# Reshaping an antibody against a DUF2218 protein

Our target was a DUF2218 domain-containing protein from Alphaproteobacteria.

Target sequence: MQEATTRFATENGQKYLTQLCKHFAHKIDVEQGDGRAELRFSCGTGYLQAGPDGLHIRVRSPDGANLAETKSVVEDHLLRFAFREEPRPLHWQAAG

Starting antibody Fv, numbered sequentially along each chain: VH: QVQLVQSGAEVKKPGSSVKVSCKASGGTSTSLAISWVRQAPGQGLEYLGYIDASIGEINYNEKFKGRVTITADKSTSTAYMELSSLRSEDTAVYYCARINTSYLEGPYTMDVWGQGTMVTVSS VL: DVVMTQSPLSLPVTLGQPASISCRSSQSLEDEDEPIFLNWFQQRPGQSPRRLIYKVSDRASGVPDRFSGSGSGTDFTLKISRVEAEDVGVYYCMQMSFEPYTFGQGTKLEIK

Here is the predicted structure of the unmutated complex.
């Protein structure tokens, strides 16, 4: 299993977490509660945590190709919902 | 550069089915999000539905739900559209088009189109 | 379904003159949470459609800057500042903001 993490700096972390969960709720397995969420895609799982400094994201996948796909799905939807902030690409860090 | 290559023209009888393939090649993306659009002779464009194989999402235009089946095989980068219970009014050119899902590269547009597949339904 | 209505449906233009195509949606495409996904496509005779404009006003790569898009709410416009012979074809607006995605009827641009 491979992992990567990033943080989207925003005052709206909880808002975007909720939007991501709402968007995916009828498409994939989604668990949400207390400022946290898990999004279970076929390519991997996204773990979201809203905090005072933004939205913290961890993705986990069985290999590098699936990890890249999972990063892209989560990032592209997050940036789409955050369009009014004119967001830039996220900086991902590999775990380990 | 991504290219979409579709299967060849088909002549079908009313009541039968047709399955059109759309193979994506080139590019560096592992995602596969393909939409289907048709154009009857001399007419405008009509949306049929899409599949996003990355997230397992399939969406159909309700007008065609029940007759259209859209599938994908990520291992071969190929999407398929099958239309059943064919009628003469289904005579059209059928296009596949990639839906770009990348926010930074121009999200939610049909950025690459296949060459089209003519399907003729006649008795 | 969101109905997209184009006008005019036929647009004869003198070479070198401007052209303007209108596209109106049956409901506002505005959404507080997402951009407006209004697209313009060009279909030259005998060819597949190709992308011109996405997100109302963003020009696709390789599209000349004489093409521009604008609009908001229910009213959208594609403009060609100076029509060239290669611009002959049918132009479609398409909304991808609300499912099912829908096209306008098309506008046939011809050189008179």
């Amino acid at each position: 299993m491979q992992e990567a993490t990033t943080r989207f700096a925003t005052e709206n972390g909880q808002k975007y977490l909720t939007q991501l969960c709402k968007h995916f709720a009828h498409k994939i397995d989604v668990e949400q509660g207390d400022g946290r969420a898990e999004l279970r895609f076929s390519c991997g799982t996204g773990y979201l945590q809203a905090g005072p400094d933004g939205l913290h994201i961890r993705v986990r996948s069985p290999d590098g190709a699936n990890l890249a796909e999972t990063k892209s799905v989560v990032e592209d939807h997050l940036l789409r919902f955050a369009f009014r902030e004119e967001p830039r690409p996220l900086h991902w860090q590999a775990a380990g | 550069q991504v290219q979409l290559v579709q299967s060849g023209a088909e002549v079908k009888k009313p009541g039968s089915s047709v399955k059109v393939s759309c193979k994506a090649s080139g590019g560096t993306s592992t995602s596969l999000a393909i939409s289907w659009v048709r154009q009857a002779p001399g007419q405008g464009l009509e949306y049929l539905g899409y599949i996003d194989a990355s997230i397992g999402e399939i969406n159909y235009n309700e007008k065609f739900k029940g007759r259209v089946t859209i599938t994908a095989d990520k291992s071969t980068s190929t999407a398929y559209m099958e239309l059943s219970s064919l009628r003469s009014e289904d005579t059209a050119v059928y296009y596949c088009a990639r839906i770009n899902t990348s926010y930074l590269e121009g999200p939610y547009t049909m950025d690459v189109w296949g060459q089209g597949t003519m399907v003729t339904v006649s008795s | 379904d969101v109905v997209m209505t184009q006008s005019p449906l036929s647009l004869p233009v003198t070479l070198g003159q401007p052209a303007s195509i209108s596209c109106r949606s049956s409901q506002s495409l505005e959404d507080e949470d997402e951009p407006i996904f209004l697209n313009w496509f060009q279909q030259r005779p005998g060819q597949s459609p190709r992308r011109l404009i996405y997100k109302v006003s963003d020009r696709a790569s390789g599209v000349p800057d004489r093409f521009s898009g604008s609009g908001s709410g229910t009213d959208f416009t594609l403009k060609i500042s100076r029509v060239e012979a290669e611009d002959v074809g049918v132009y479609y607006c398409m909304q991808m903001s609300f499912e099912p995605y829908t096209f306008g009827q098309g506008t046939k641009l011809e050189i008179k």

Every structure and binding effect here came from computational prediction, and none was measured at the bench.

## Around the VL loops

The first candidate combined VH T30R/E57D with VL D33Y/E99A. VH T30 had grazed target A65 and E69, and VH E57 had formed a salt bridge with target K27. VL D33 had rested against target Q19, while VL E99 had no lasting partner.

Predicted affinity was higher, and all four swaps were carried forward. VH D57 kept the salt bridge, and VL Y33 lay across target K15, Q19 and F81. Nearby, VL E32 paired with target K15, and VL D31 gained a backbone hydrogen bond to target R84. The tyrosine's broad ring may have contributed, but we cannot separate it from the other swaps.

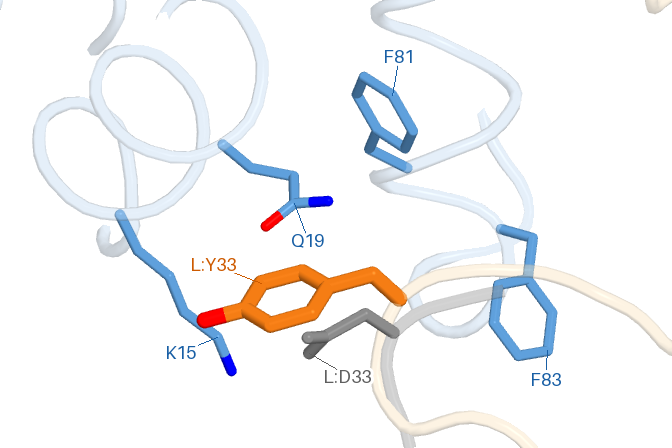
VL D33Y, with the old side chain in gray, the new one in orange, and target K15, Q19, F81 and F83 in blue. In every panel, a dashed line is a polar contact in that particular model; the text goes by what most predictions agree on, which may be fewer bonds.

Next came VH R30Y/L104I with VL E34F/F37D. VH R30 had brushed target E69, and VH L104 had nestled against target L79 and P89. Both VL residues had leaned on target R80, with VL E34 also pairing with its charge and touching target F81.

This set was expected to hurt badly. No reliable binding arrangement emerged, so there were no new contacts to read. Disturbing both the salt bridge and the aromatic packing at target R80 was one possible cause.

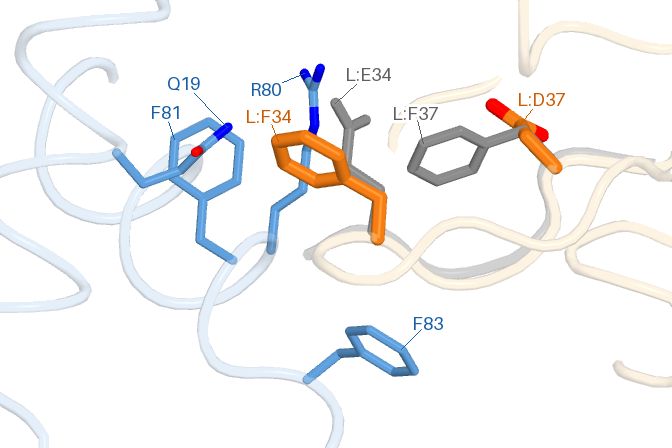
VL E34F/F37D, overlaid on the earlier pose beside target Q19, R80, F81 and F83.

Another candidate joined VH S54N/Y103A to VL E32Y/Y33M. VH S54 had hydrogen-bonded to target S42 and E69, and VH Y103 had covered target D76, L79, R80 and F83. VL E32 had engaged target K15 and R84, and VL Y33 had spanned target K15, Q19 and F81.

Predicted affinity fell sharply. VH A103 no longer reached target R80 or F83, and VH N54 lost target E69. VL Y32 stayed against target R84 but gave up the salt bridge, while VL M33 settled on target Y16 and Q19. The combined loss of packing and polar contacts probably mattered.

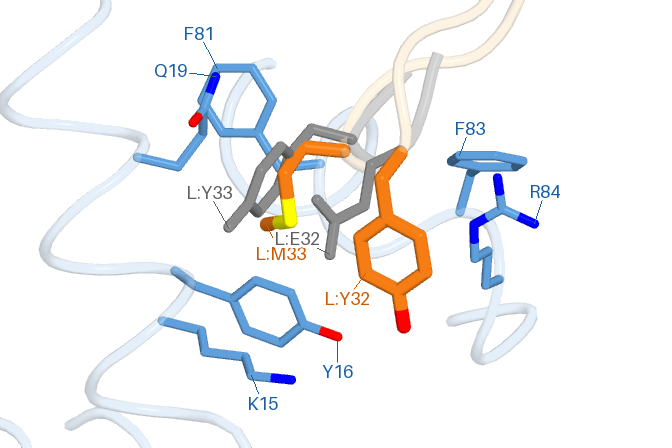
VL E32Y/Y33M among target K15, Y16, Q19, F81, F83 and R84.

## CDR-H3 and CDR-H2

Then came a single swap, VH P107G, at a CDR-H3 proline with no persistent target contact.

It was expected to help, and it joined the best design so far. The glycine found no partner either, and VH Y108 lost a hydrogen bond to target R80, so the contacts did not explain the gain. Perhaps removing the rigid proline let the loop settle more comfortably.

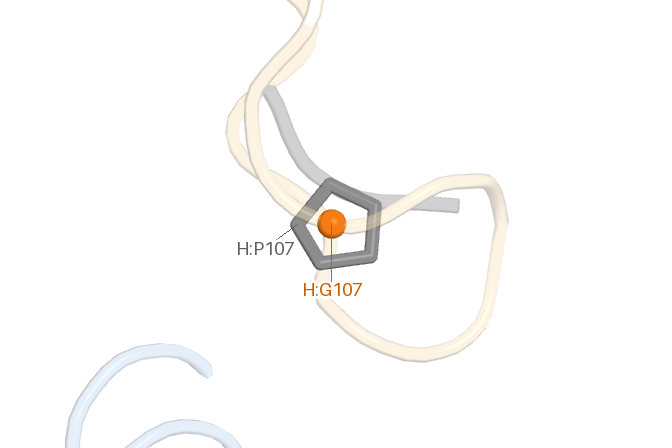
VH P107G, with no target residue near enough to draw.

On that background came VH R30S/T101S/L104R/G107Y. VH R30 and VH T101 had only skimmed target E69 and D76, respectively. VH L104 had sat against target L79 and P89, and VH G107 had been free of the target.

The result was much lower predicted affinity. VH R104 merely grazed target P89, VH S101 brushed target R80, and the other two made no stable contact. A charged arginine probably suited that nonpolar patch poorly, and replacing the glycine may have added to the cost.

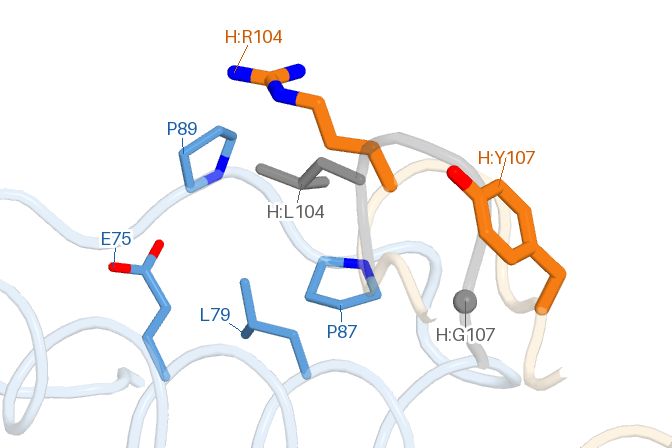
VH L104R/G107Y near target E75, L79, P87 and P89.

Over in CDR-H2, VH S54Y replaced a serine that had hydrogen-bonded to target E69 and, backbone to backbone, to target C43.

Predicted affinity was lower. The tyrosine made backbone bonds with target S42 and C43, but lay against target E69 without a hydrogen bond. The framework residue VH K74 also lost its salt bridge to that glutamate. A bulky ring seemed a poor trade for those polar contacts.

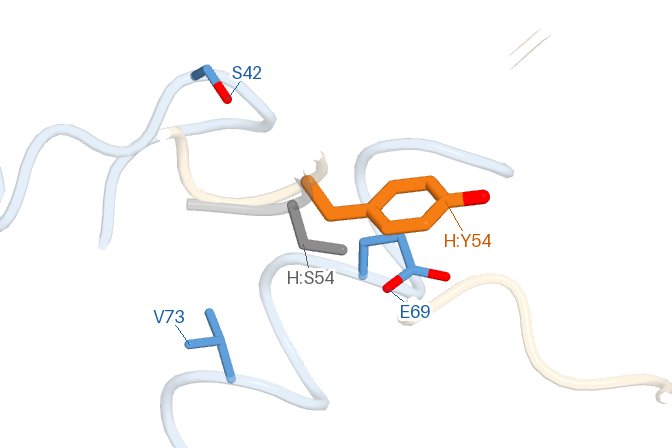
VH S54Y beside target S42, E69 and V73.

VH G56S/D57N/T101I/Y103R altered both loops. VH G56 had made a backbone hydrogen bond to target S42, and VH D57 had paired with target K27. VH T101 had lightly touched target D76, while VH Y103 had stretched from there to target L79, R80 and F83.

These swaps were expected to hurt greatly, and the antibody could not be placed with confidence. Neutralizing the aspartate and putting a positive charge beside target R80 were both plausible liabilities.

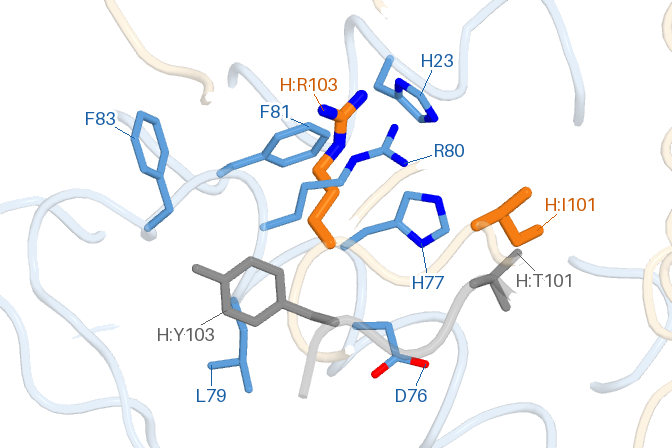
VH T101I/Y103R, superimposed on the earlier pose near target D76, H77, L79, R80 and F83.

## The loops facing target D76 to R84

The next candidate carried VH S102Y/Y103T and VL D31V/E34Y. VH S102 had skimmed target D76, next to the broad footprint of VH Y103. VL D31 had made its backbone bond to target R84, and VL E34 had held target R80 and F81.

Predicted affinity dropped steeply. The modelled antibody moved to another surface, with VH Y102 against target T6, R7, H91 and Q93, and VL Y34 hydrogen-bonded to target D53 and H56. Removing two partners of target R80 may have unseated it, and the fresh contacts apparently did not compensate.

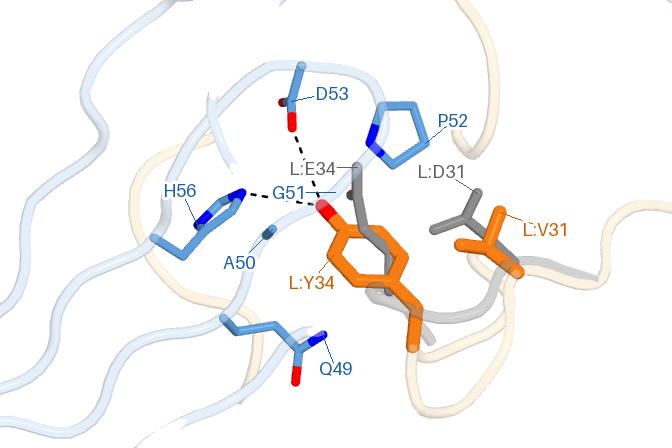
VL D31V/E34Y near target Q49, P52, D53 and H56, with the old binder overlaid on the new pose.

VH R30T/A33Y/L104R followed. VH R30 had been in faint contact with target E69, VH A33 had no regular partner, and VH L104 had covered target L79 and P89.

The combination was expected to hurt. New hydrogen bonds did appear, including VH T30 to target E69 and VH Y108 to target H77. But VH R104 again kept only a glancing contact with target P89, which suggested that the leucine's packing was hard to replace.

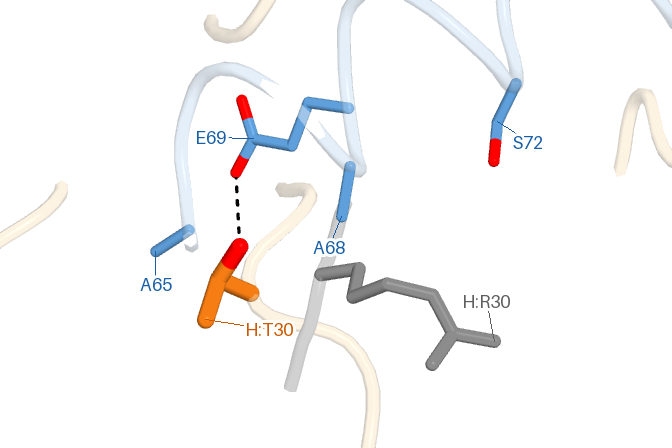
VH R30T alongside target A65, A68, E69 and S72.

VH A53V/S102I then came with VL E32R/F37Y. VH A53 and VH S102 had just reached target S42 and D76, respectively. VL E32 had engaged target K15 and R84, and VL F37 had pressed against target R80.

Predicted affinity was far lower, with no trustworthy pose to inspect. Larger side chains may have crowded the interface, or the charge reversal may have repelled target K15 and R84.

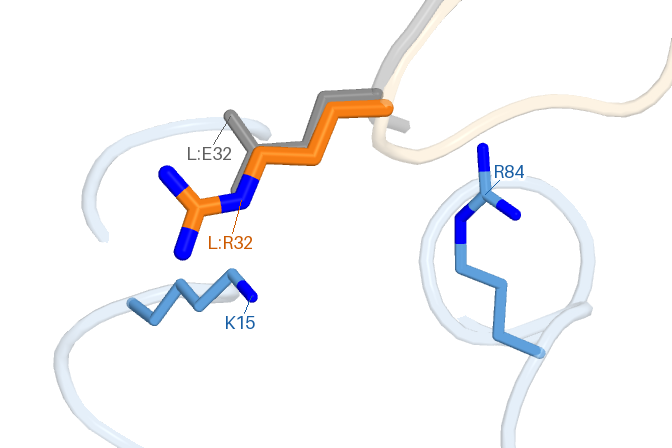
VL E32R, placed on the earlier pose with target K15 and R84.

What about VH Y103L alone? The tyrosine had lain across target D76, L79, R80 and F83, with a backbone hydrogen bond to the aspartate.

This swap lowered predicted affinity. Leucine packed only against target L79, although VH T101 picked up a hydrogen bond to target D76. With the position isolated, we could infer that being hydrophobic was not enough and that the ring's reach mattered.

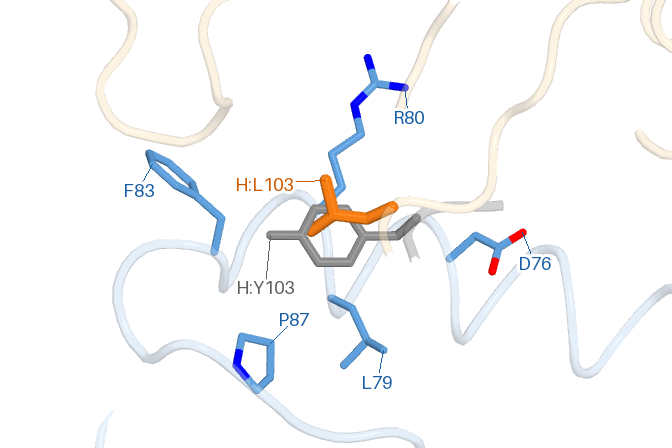
VH Y103L against target D76, L79, R80, F83 and P87.

## Around target K27, E69 and V73

Next were VH Y50V/I55L/Y108R and VL E32D. VH Y50 had hydrogen-bonded to target K27, and VH I55 had fitted against target F41 and V73 while bonding to target S42. VH Y108 had grazed target R80, and VL E32 had linked to target K15 and R84.

Together they were expected to hurt severely. VH V50 lost its contact, VH L55 traded target V73 for target F24, and VL D32 no longer paired with target K15. VH R108 sat near target R80, whose salt bridge to VL E34 disappeared. Repulsion between the arginines likely compounded the other losses.

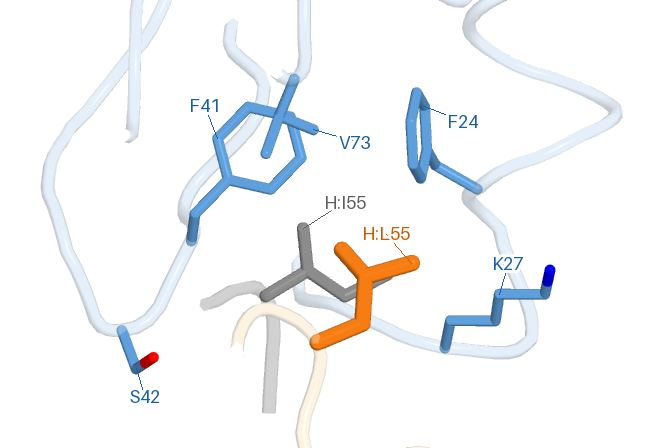
VH I55L among target F24, K27, F41, S42 and V73.

VH R30K exchanged one positive residue for another, where the arginine had scarcely reached target E69.

Predicted affinity was essentially unchanged, so the best design so far kept arginine. Lysine made the same faint contact, which probably explained the tie. Elsewhere, VH Y103 gained target P87 while VH L104 lost target L79.

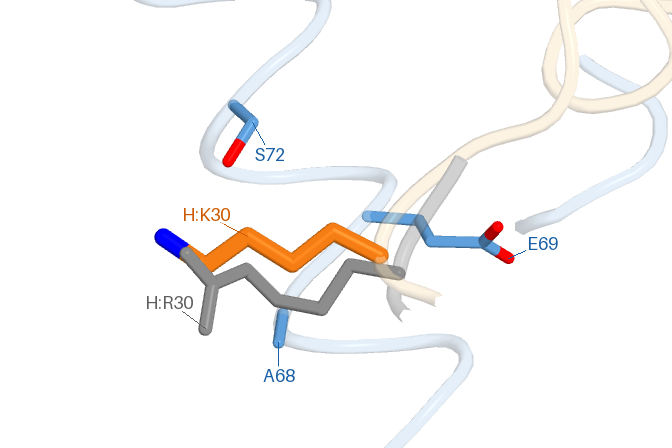
VH R30K near target A68, E69 and S72.

VH S54V/Y103V/Y108I arrived with VL D31K. VH S54 had bonded to target C43 and E69, and VH Y103 had covered its usual patch around target R80, which VH Y108 had only brushed. VL D31 had bonded to target R84.

This candidate had lower predicted affinity. VH V54 met target V73 but lost target E69, and VH V103 reached only target L79 and R80. VH I108 leaned on target R80, while VL K31 hardly touched target R84. The added nonpolar contacts apparently did not repay the lost hydrogen bonds and aromatic surface.

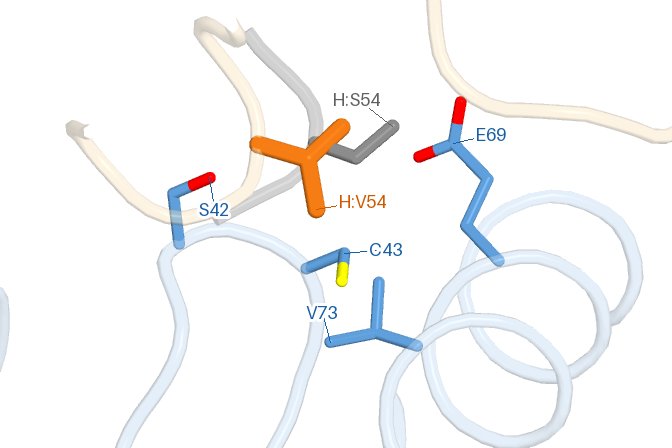
VH S54V with target S42, C43, E69 and V73.

Then came VH A33V with VL D31N/A99E. Neither alanine had a lasting target contact, and VL D31 had made its backbone hydrogen bond to target R84.

Predicted affinity was much higher, and all three swaps were kept. VL E99 formed a salt bridge with target K27, VH V33 still had no partner, and VL N31 only grazed target R84. Elsewhere, VH R30 settled onto target S72 and V73, VH S54 gained a backbone bond with target S42, and CDR-L1 released target K15. The new salt bridge was a tempting explanation, yet the same glutamate had made none in the starting antibody. Its value probably depended on the surrounding swaps.

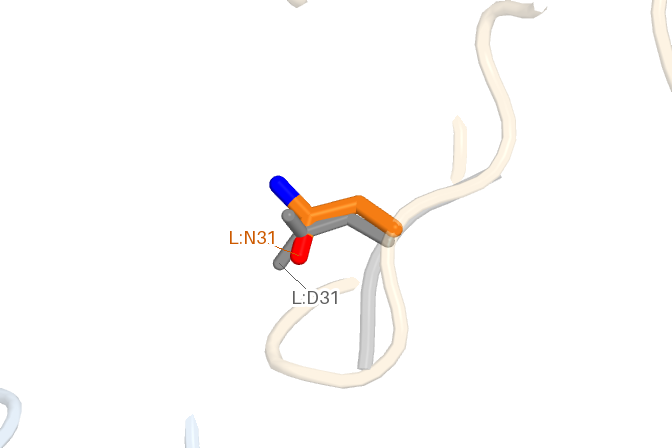
VL D31N, with no target residue within drawing range.

## The whole interface

That candidate was the best overall, with predicted affinity far above the start. It carried VH T30R/A33V/E57D/P107G and VL D31N/D33Y, with VL E99 restored.

Final sequences: VH: QVQLVQSGAEVKKPGSSVKVSCKASGGTSRSLVISWVRQAPGQGLEYLGYIDASIGDINYNEKFKGRVTITADKSTSTAYMELSSLRSEDTAVYYCARINTSYLEGGYTMDVWGQGTMVTVSS VL: DVVMTQSPLSLPVTLGQPASISCRSSQSLENEYEPIFLNWFQQRPGQSPRRLIYKVSDRASGVPDRFSGSGSGTDFTLKISRVEAEDVGVYYCMQMSFEPYTFGQGTKLEIK

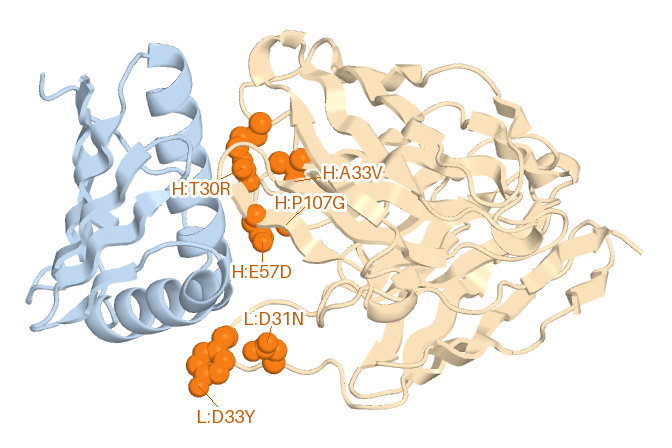
The final complex, with the target in pale blue, the antibody in pale orange and side chains differing from the start as orange spheres.

So what did this target want? The predictions favored an aromatic ring at VH 103 across target L79, R80 and F83, a nonpolar leucine at VH 104, and glycine over proline at VH 107. In CDR-H2, they favored a small hydrogen-bonding serine at VH 54 beside target E69, with VH I55 against target F24, F41 and V73.

The favored design also met positive charges with acids: VL E34 at target R80, supported by VL F37, and VH D57 and VL E99 at target K27, supported by VH Y50. Single swaps backed the preferences at VH 54, 103 and 107, while the rest were inferred from combinations. The predictions argued against shrinking VH Y103, enlarging VH S54, stripping those acids, or placing arginine beside target R80 or on the patch formed by target L79 and P89.